Side-chain swaps in a minibinder against 5-formyltetrahydrofolate cyclo-ligase

The target is 5-formyltetrahydrofolate cyclo-ligase from Bifidobacterium.

Target sequence: MPPGAVGGSPDPGSAGGKTALRRNALAKRRTVPAEDLHIAGERLARVAAPLISALAPRSTVAAYVSMGTEIPTRPLLRLLLDKGFRVIVPRLGRGLDVGWSMLGAMDDLHDVLADGTRERPATGGSDAGDANPKRVSWRPQEPGGAVLGLTALQGASLIIAPTLMVDRSGTRLGRGGGWYDRALGRRSPHALTVAVCWPWEVAEDPLPREAHDIPVDAVLTPEFRFRCGRDDGAVLSRQRLGL

Starting binder sequence: MSKFEKIAKSFSRYYLKSLFRRYLRILKKLGKKPSKKTFYKFLKIVYKFLKNGRLFSAFKEFEKLMS

All structures and binding changes here come from computer prediction, not from lab measurement.

1. Q: The binder's Arg22, in helix 2, forms a salt bridge with the target's Glu223 but also lies near the target's positively charged Arg43. What does the swap R22Y do?
A: It scores far below the starting design, which is kept. Tyr22 finds no steady partner, the binder shifts, and its Arg13 stops resting against the target's Glu204. A neutral ring cannot replace the charge pair, which probably matters more than any repulsion from Arg43.

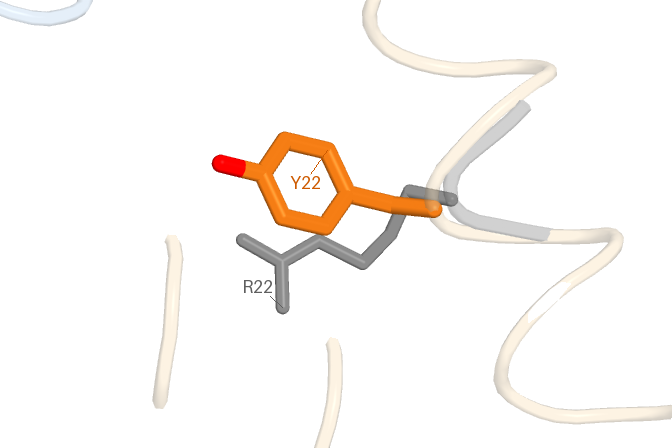
R22Y with the two binders overlaid, the old side chain gray and the new one orange; target residues, blue in close-ups, are too distant to be drawn here. These views use one predicted model apiece and draw its polar contacts as dashes; the description keeps to bonds found in a majority of the models.

2. Q: Lys51, in the binder's helix 3, only grazes the target's Lys28 and Thr31. How does reversing its charge with K51E turn out?
A: The swap is computed to be strongly unfavorable and is dropped. The binder adopts a different pose, with Glu51 in faint contact with the target's Arg238 and Gln239. The original contacts do not explain so large a loss, since an acid might be expected to suit a spot near Lys28.

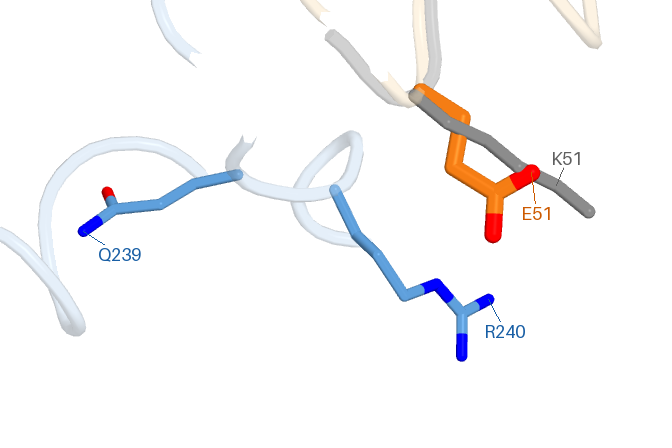
K51E, shown with the target's Gln239 and Arg240.

3. Q: Tyr14, in the binder's helix 2, lies against the target's Arg168, Phe224 and Phe226. What happens with Y14I?
A: The variant scores above the start and becomes the best design so far. Ile14 keeps both phenylalanines and lets go of Arg168. Elsewhere, the binder's Ser57 gains a hydrogen bond to the target's Asp36, and its Lys60 a salt bridge to Glu35, while its Ser12 and Arg13 leave the target's Val202 and Arg168, respectively. A compact hydrophobic side chain may fit the two rings better than tyrosine does, letting the binder settle slightly differently.

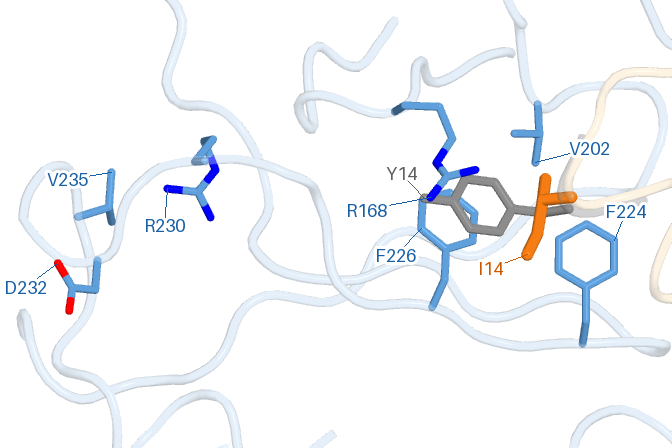
Y14I among the target's Arg168, Val202, Phe224 and Phe226.

4. Q: The binder's Phe56, in helix 4, nestles among the target's Asp36, Ile39, Ala40, Arg43 and Glu223, and its backbone hydrogen-bonds to Asp36. What comes of F56K?
A: It scores far below the best design so far. The binder docks differently, with Lys56 against the target's Glu204 and in a salt bridge with Asp205. A flexible, charged chain is probably a poor substitute for a ring beside Ile39 and Ala40, and the new charge pair does not compensate.

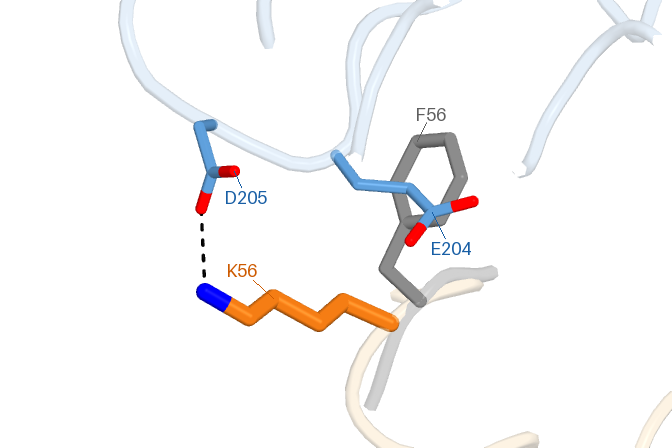
F56K, shown with the target's Glu204 and Asp205.

5. Q: Arg21, in the binder's helix 2, just brushes the target's Phe224. What is the effect of R21I?
A: The result is about level with the best design so far, so Arg21 stays. Ile21 makes no lasting contact, which suggests that this position contributes little to the interface. The binder's Arg13 comes back near the like-charged Arg168 of the target, with no evident cost.

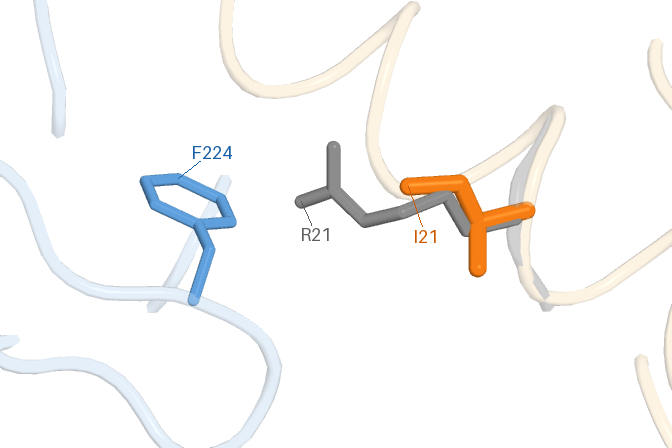
R21I beside the target's Phe224.

6. Q: The binder's Phe56 covers the target helix from Asp36 to Arg43 and also reaches Glu223. How does F56M, which brings a flexible nonpolar side chain, fare?
A: This swap is computed to be highly unfavorable. The binder takes another pose, in which Met56 touches the target's Glu204 and makes a backbone hydrogen bond to it. Hydrophobic character alone seems insufficient at the original site, which may need the breadth and rigidity of a ring.

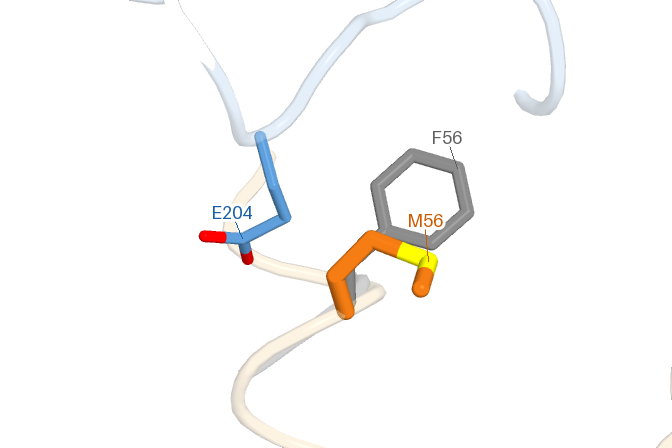
F56M, shown with the target's Glu204.

7. Q: Ser10, in the binder's helix 1, has only glancing contact with Pro2, Pro3 and Gly4 at the target's N-terminus. What does S10T change?
A: The variant scores about the same as the best design so far and is not carried forward. Thr10 keeps a hydroxyl and adds a methyl group, but has no stable contact with the target. The extra carbon apparently has nothing to press against.

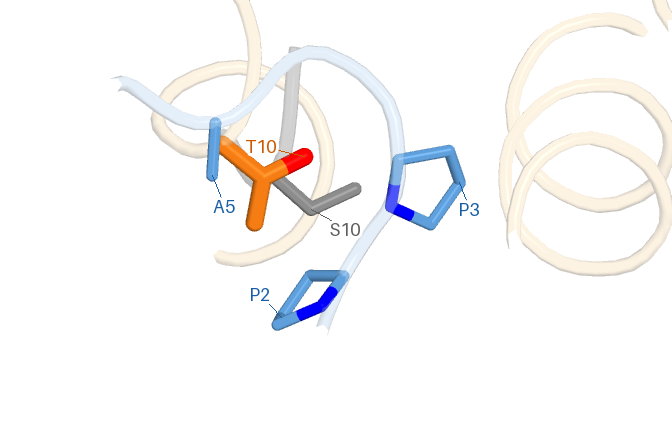
S10T near the target's Pro2, Pro3 and Ala5.

8. Q: Tyr47, in the binder's helix 3, rests on the target's Pro3. How does Y47L compare?
A: It is computed to be roughly neutral, and Tyr47 is retained. Leu47 loses the contact with Pro3 and gains no steady replacement. Aromatic rings often stack well on proline, but this pairing near the tip of the target's chain seems to add little.

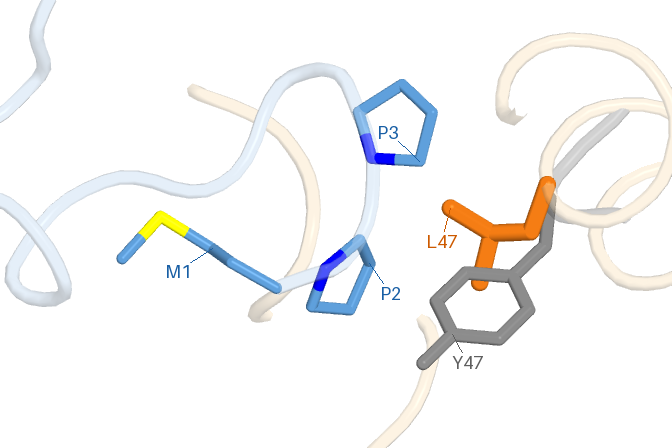
Y47L near the target's Met1, Pro2 and Pro3.

9. Q: The binder's Arg22 pairs with the target's Glu223, close to the target's Arg43. What follows from R22H?
A: The variant scores below the best design so far. His22 only skims Arg43 and Glu223. The binder's Gly53 gains a backbone hydrogen bond to the target's Thr31, its Leu55 replaces its Phe59 against Glu223, and its Ser57 loses the bond to the target's Asp36. Histidine is shorter than arginine and mostly uncharged, so the missing salt bridge is the likely cause, as with tyrosine.

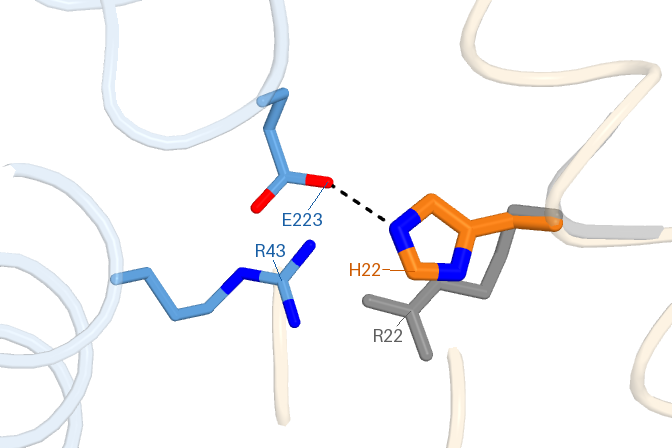
R22H, shown with the target's Arg43 and Glu223.

10. Q: Tyr15, in the binder's helix 2, sits against the target's Pro199, Trp200 and Phe224. What does removing its hydroxyl with Y15F do?
A: The swap is computed to be favorable, and it joins Y14I in the best design so far. Phe15 keeps the same partners. The binder's Leu55 now also meets Pro199 and Trp200, and its Asn52 leans on the target's Thr31. This largely nonpolar patch probably prefers a ring without a polar tip, which may also let Leu55 move in.

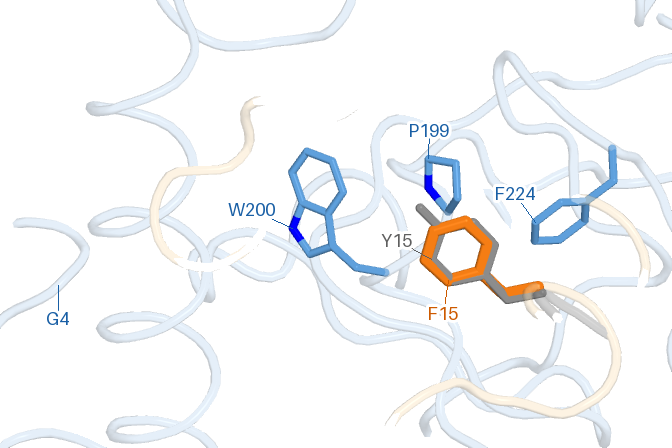
Y15F with the target's Gly4, Pro199, Trp200 and Phe224.

11. Q: The ring of the binder's Phe15 now contacts the target's Pro199, Trp200 and Phe224. Where does F15I land?
A: It scores below the best design so far, so Phe15 stays. Ile15 still touches Pro199 and Phe224 but misses Trp200. The binder's Leu55 also loses Trp200, and its Arg13 no longer lies against the target's Glu204. Isoleucine is probably too short to span the patch that the ring covers.

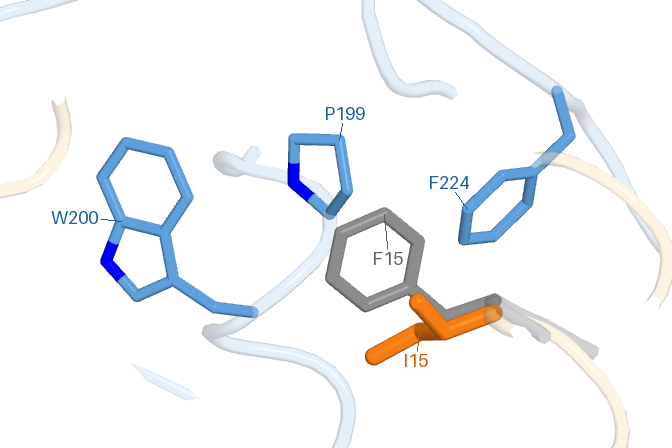
F15I with the target's Pro199, Trp200 and Phe224.

12. Q: In the best design so far, the binder's Phe56 touches the target's Pro222 as well as Asp36, Ile39, Ala40, Arg43 and Glu223. What is the result of F56I?
A: The computed effect is strongly unfavorable. The binder sits in a different pose, where Ile56 contacts the target's Glu204 and hydrogen-bonds to it through the backbone. A short, branched side chain probably cannot bridge the target's helix and the loop carrying Pro222 and Glu223.

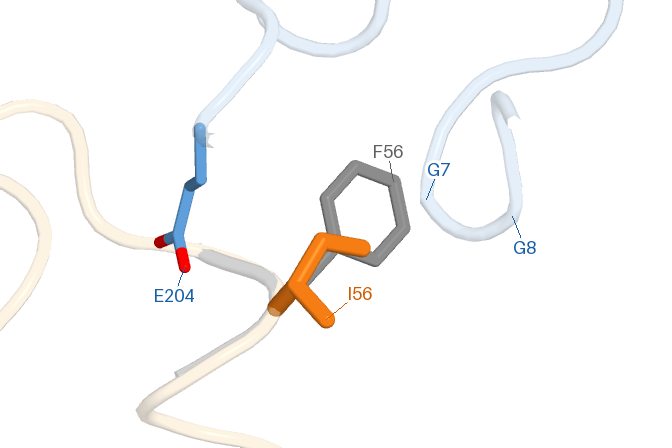
F56I, shown with the target's Gly7, Gly8 and Glu204.

13. Q: With Phe15 now in the binder, its Phe56 lies between the target's Asp36 to Arg43 stretch and the Pro222 loop. How does F56M do in this setting?
A: Once more it scores far below the best design so far. The pose changes, leaving Met56 against the target's Glu204, this time without the backbone bond. A large loss with either Tyr15 or Phe15 suggests that the gain at position 15 does not ease the need for Phe56.

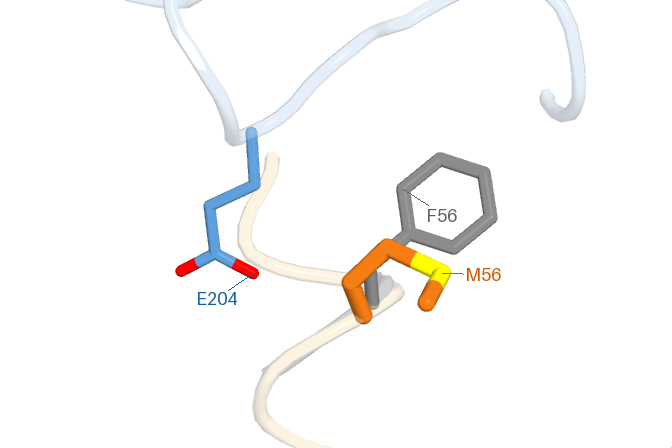
F56M in the Phe15 binder, shown with the target's Glu204.

14. Q: Arg13, in the binder's helix 2, lies along the target's Glu204 and makes a backbone hydrogen bond to it. What does the charge reversal R13E bring?
A: There is no clear change, and Arg13 is kept. Glu13 preserves the backbone bond, although it gives up the packing and puts a negative charge near Glu204. The useful contact here may be the one made by the main chain, which either residue can supply.

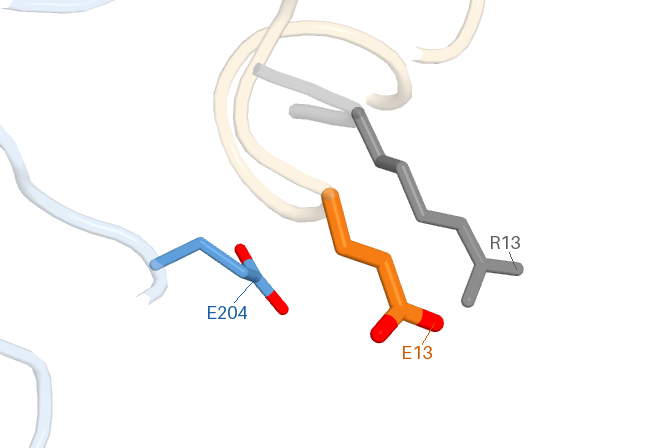
R13E beside the target's Glu204.

15. Q: Gly53, in the loop between the binder's helices 3 and 4, lightly touches the target's Lys28, Thr31, Val32, Pro33, Asp36 and Trp200. What happens with G53Y?
A: The variant scores far below the best design so far. The binder shifts, and Tyr53 has no steady partner. The binder's Leu50 loses its backbone bond to the target's Lys28, while its Phe15 and Arg13 lose their packing against the target's Trp200 and Glu204, respectively. There is probably no room for a ring in so close an approach, and the loop may also rely on glycine's flexible backbone.

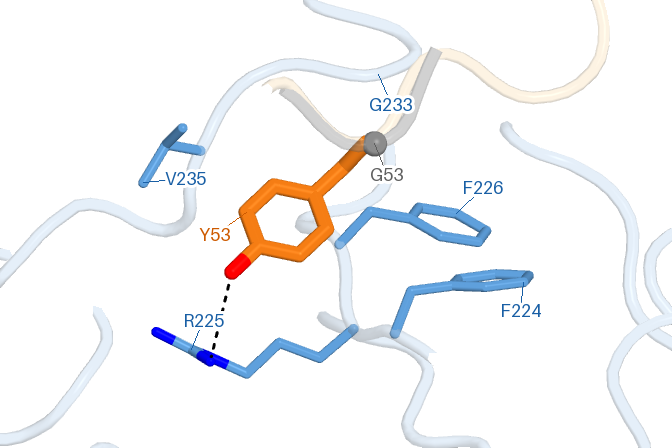
G53Y, shown with the target's Phe224, Arg225, Phe226, Gly233 and Val235.

16. Q: The binder's Ile14 presses on the target's Phe224 and Phe226. How does I14V, one carbon smaller, compare?
A: The two designs score about alike, and Ile14 remains. Val14 holds both phenylalanines and also meets the target's Arg168, while the binder's Asn52 stops leaning on the target's Thr31. Either small, branched side chain seems to serve, and touching Arg168 is unlikely to be in itself what held tyrosine back.

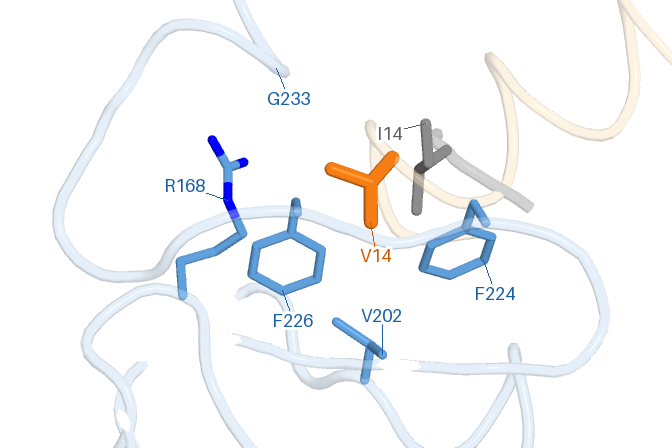
I14V among the target's Arg168, Val202, Phe224 and Phe226.

17. Q: The target residues around the binder's Phe56 include basic Arg43, acidic Asp36 and Glu223, and nonpolar Ile39, Ala40 and Pro222. What does F56D do?
A: It is computed to be highly unfavorable, and Phe56 stays. No reliable pose emerges, so no contacts can be assigned to Asp56. Loss of the ring is the likely cause, as with the other swaps here, and repulsion from Asp36 and Glu223 may add to it.

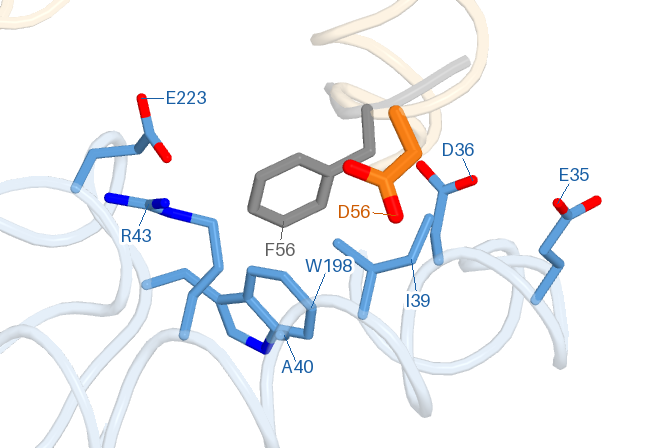
F56D laid onto the earlier design's pose, with the target's Asp36, Ile39, Ala40, Arg43 and Glu223.

The best design overall carries Y14I and Y15F. It scores far above the start, and its interface is predicted with confidence.

Final binder sequence: MSKFEKIAKSFSRIFLKSLFRRYLRILKKLGKKPSKKTFYKFLKIVYKFLKNGRLFSAFKEFEKLMS

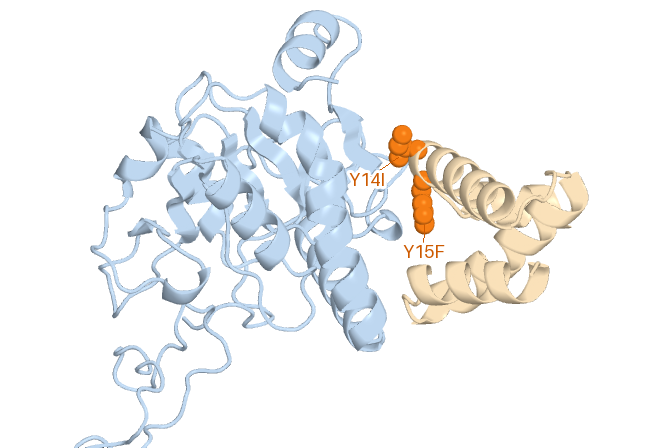
The whole final complex, with the target pale blue, the binder pale orange and the side chains that differ from the start as orange spheres.

In the binder's helix 2, the predictions favor nonpolar side chains matched in size to their sites. Position 14 does best with isoleucine or valine against the target's Phe224 and Phe226. Position 15 prefers phenylalanine to tyrosine or isoleucine across the target's Pro199, Trp200 and Phe224. At position 22, arginine paired with the target's Glu223 is favored over histidine or tyrosine.

In helix 4, the predictions strongly favor Phe56, reaching from the target's Ile39 and Ala40 to Pro222 and Glu223, and in the preceding loop they favor glycine over tyrosine at position 53. In the modelled complex, the backbones of binder residues 55 to 57 hydrogen-bond to the target's Asp36. The binder's Leu50 and Leu55 rest on the target's Trp200, and its Lys60 pairs with the target's Glu35, though no swap tests those side chains.

The swaps tried at binder positions 10, 13, 21 and 47 make little predicted difference. The ones to avoid are those that remove the ring at 15 or 56, break the salt bridge at 22, add bulk at 53, or put glutamate in place of Lys51. Positions 51 and 53 show that a residue with only light contacts can still matter greatly to predicted binding.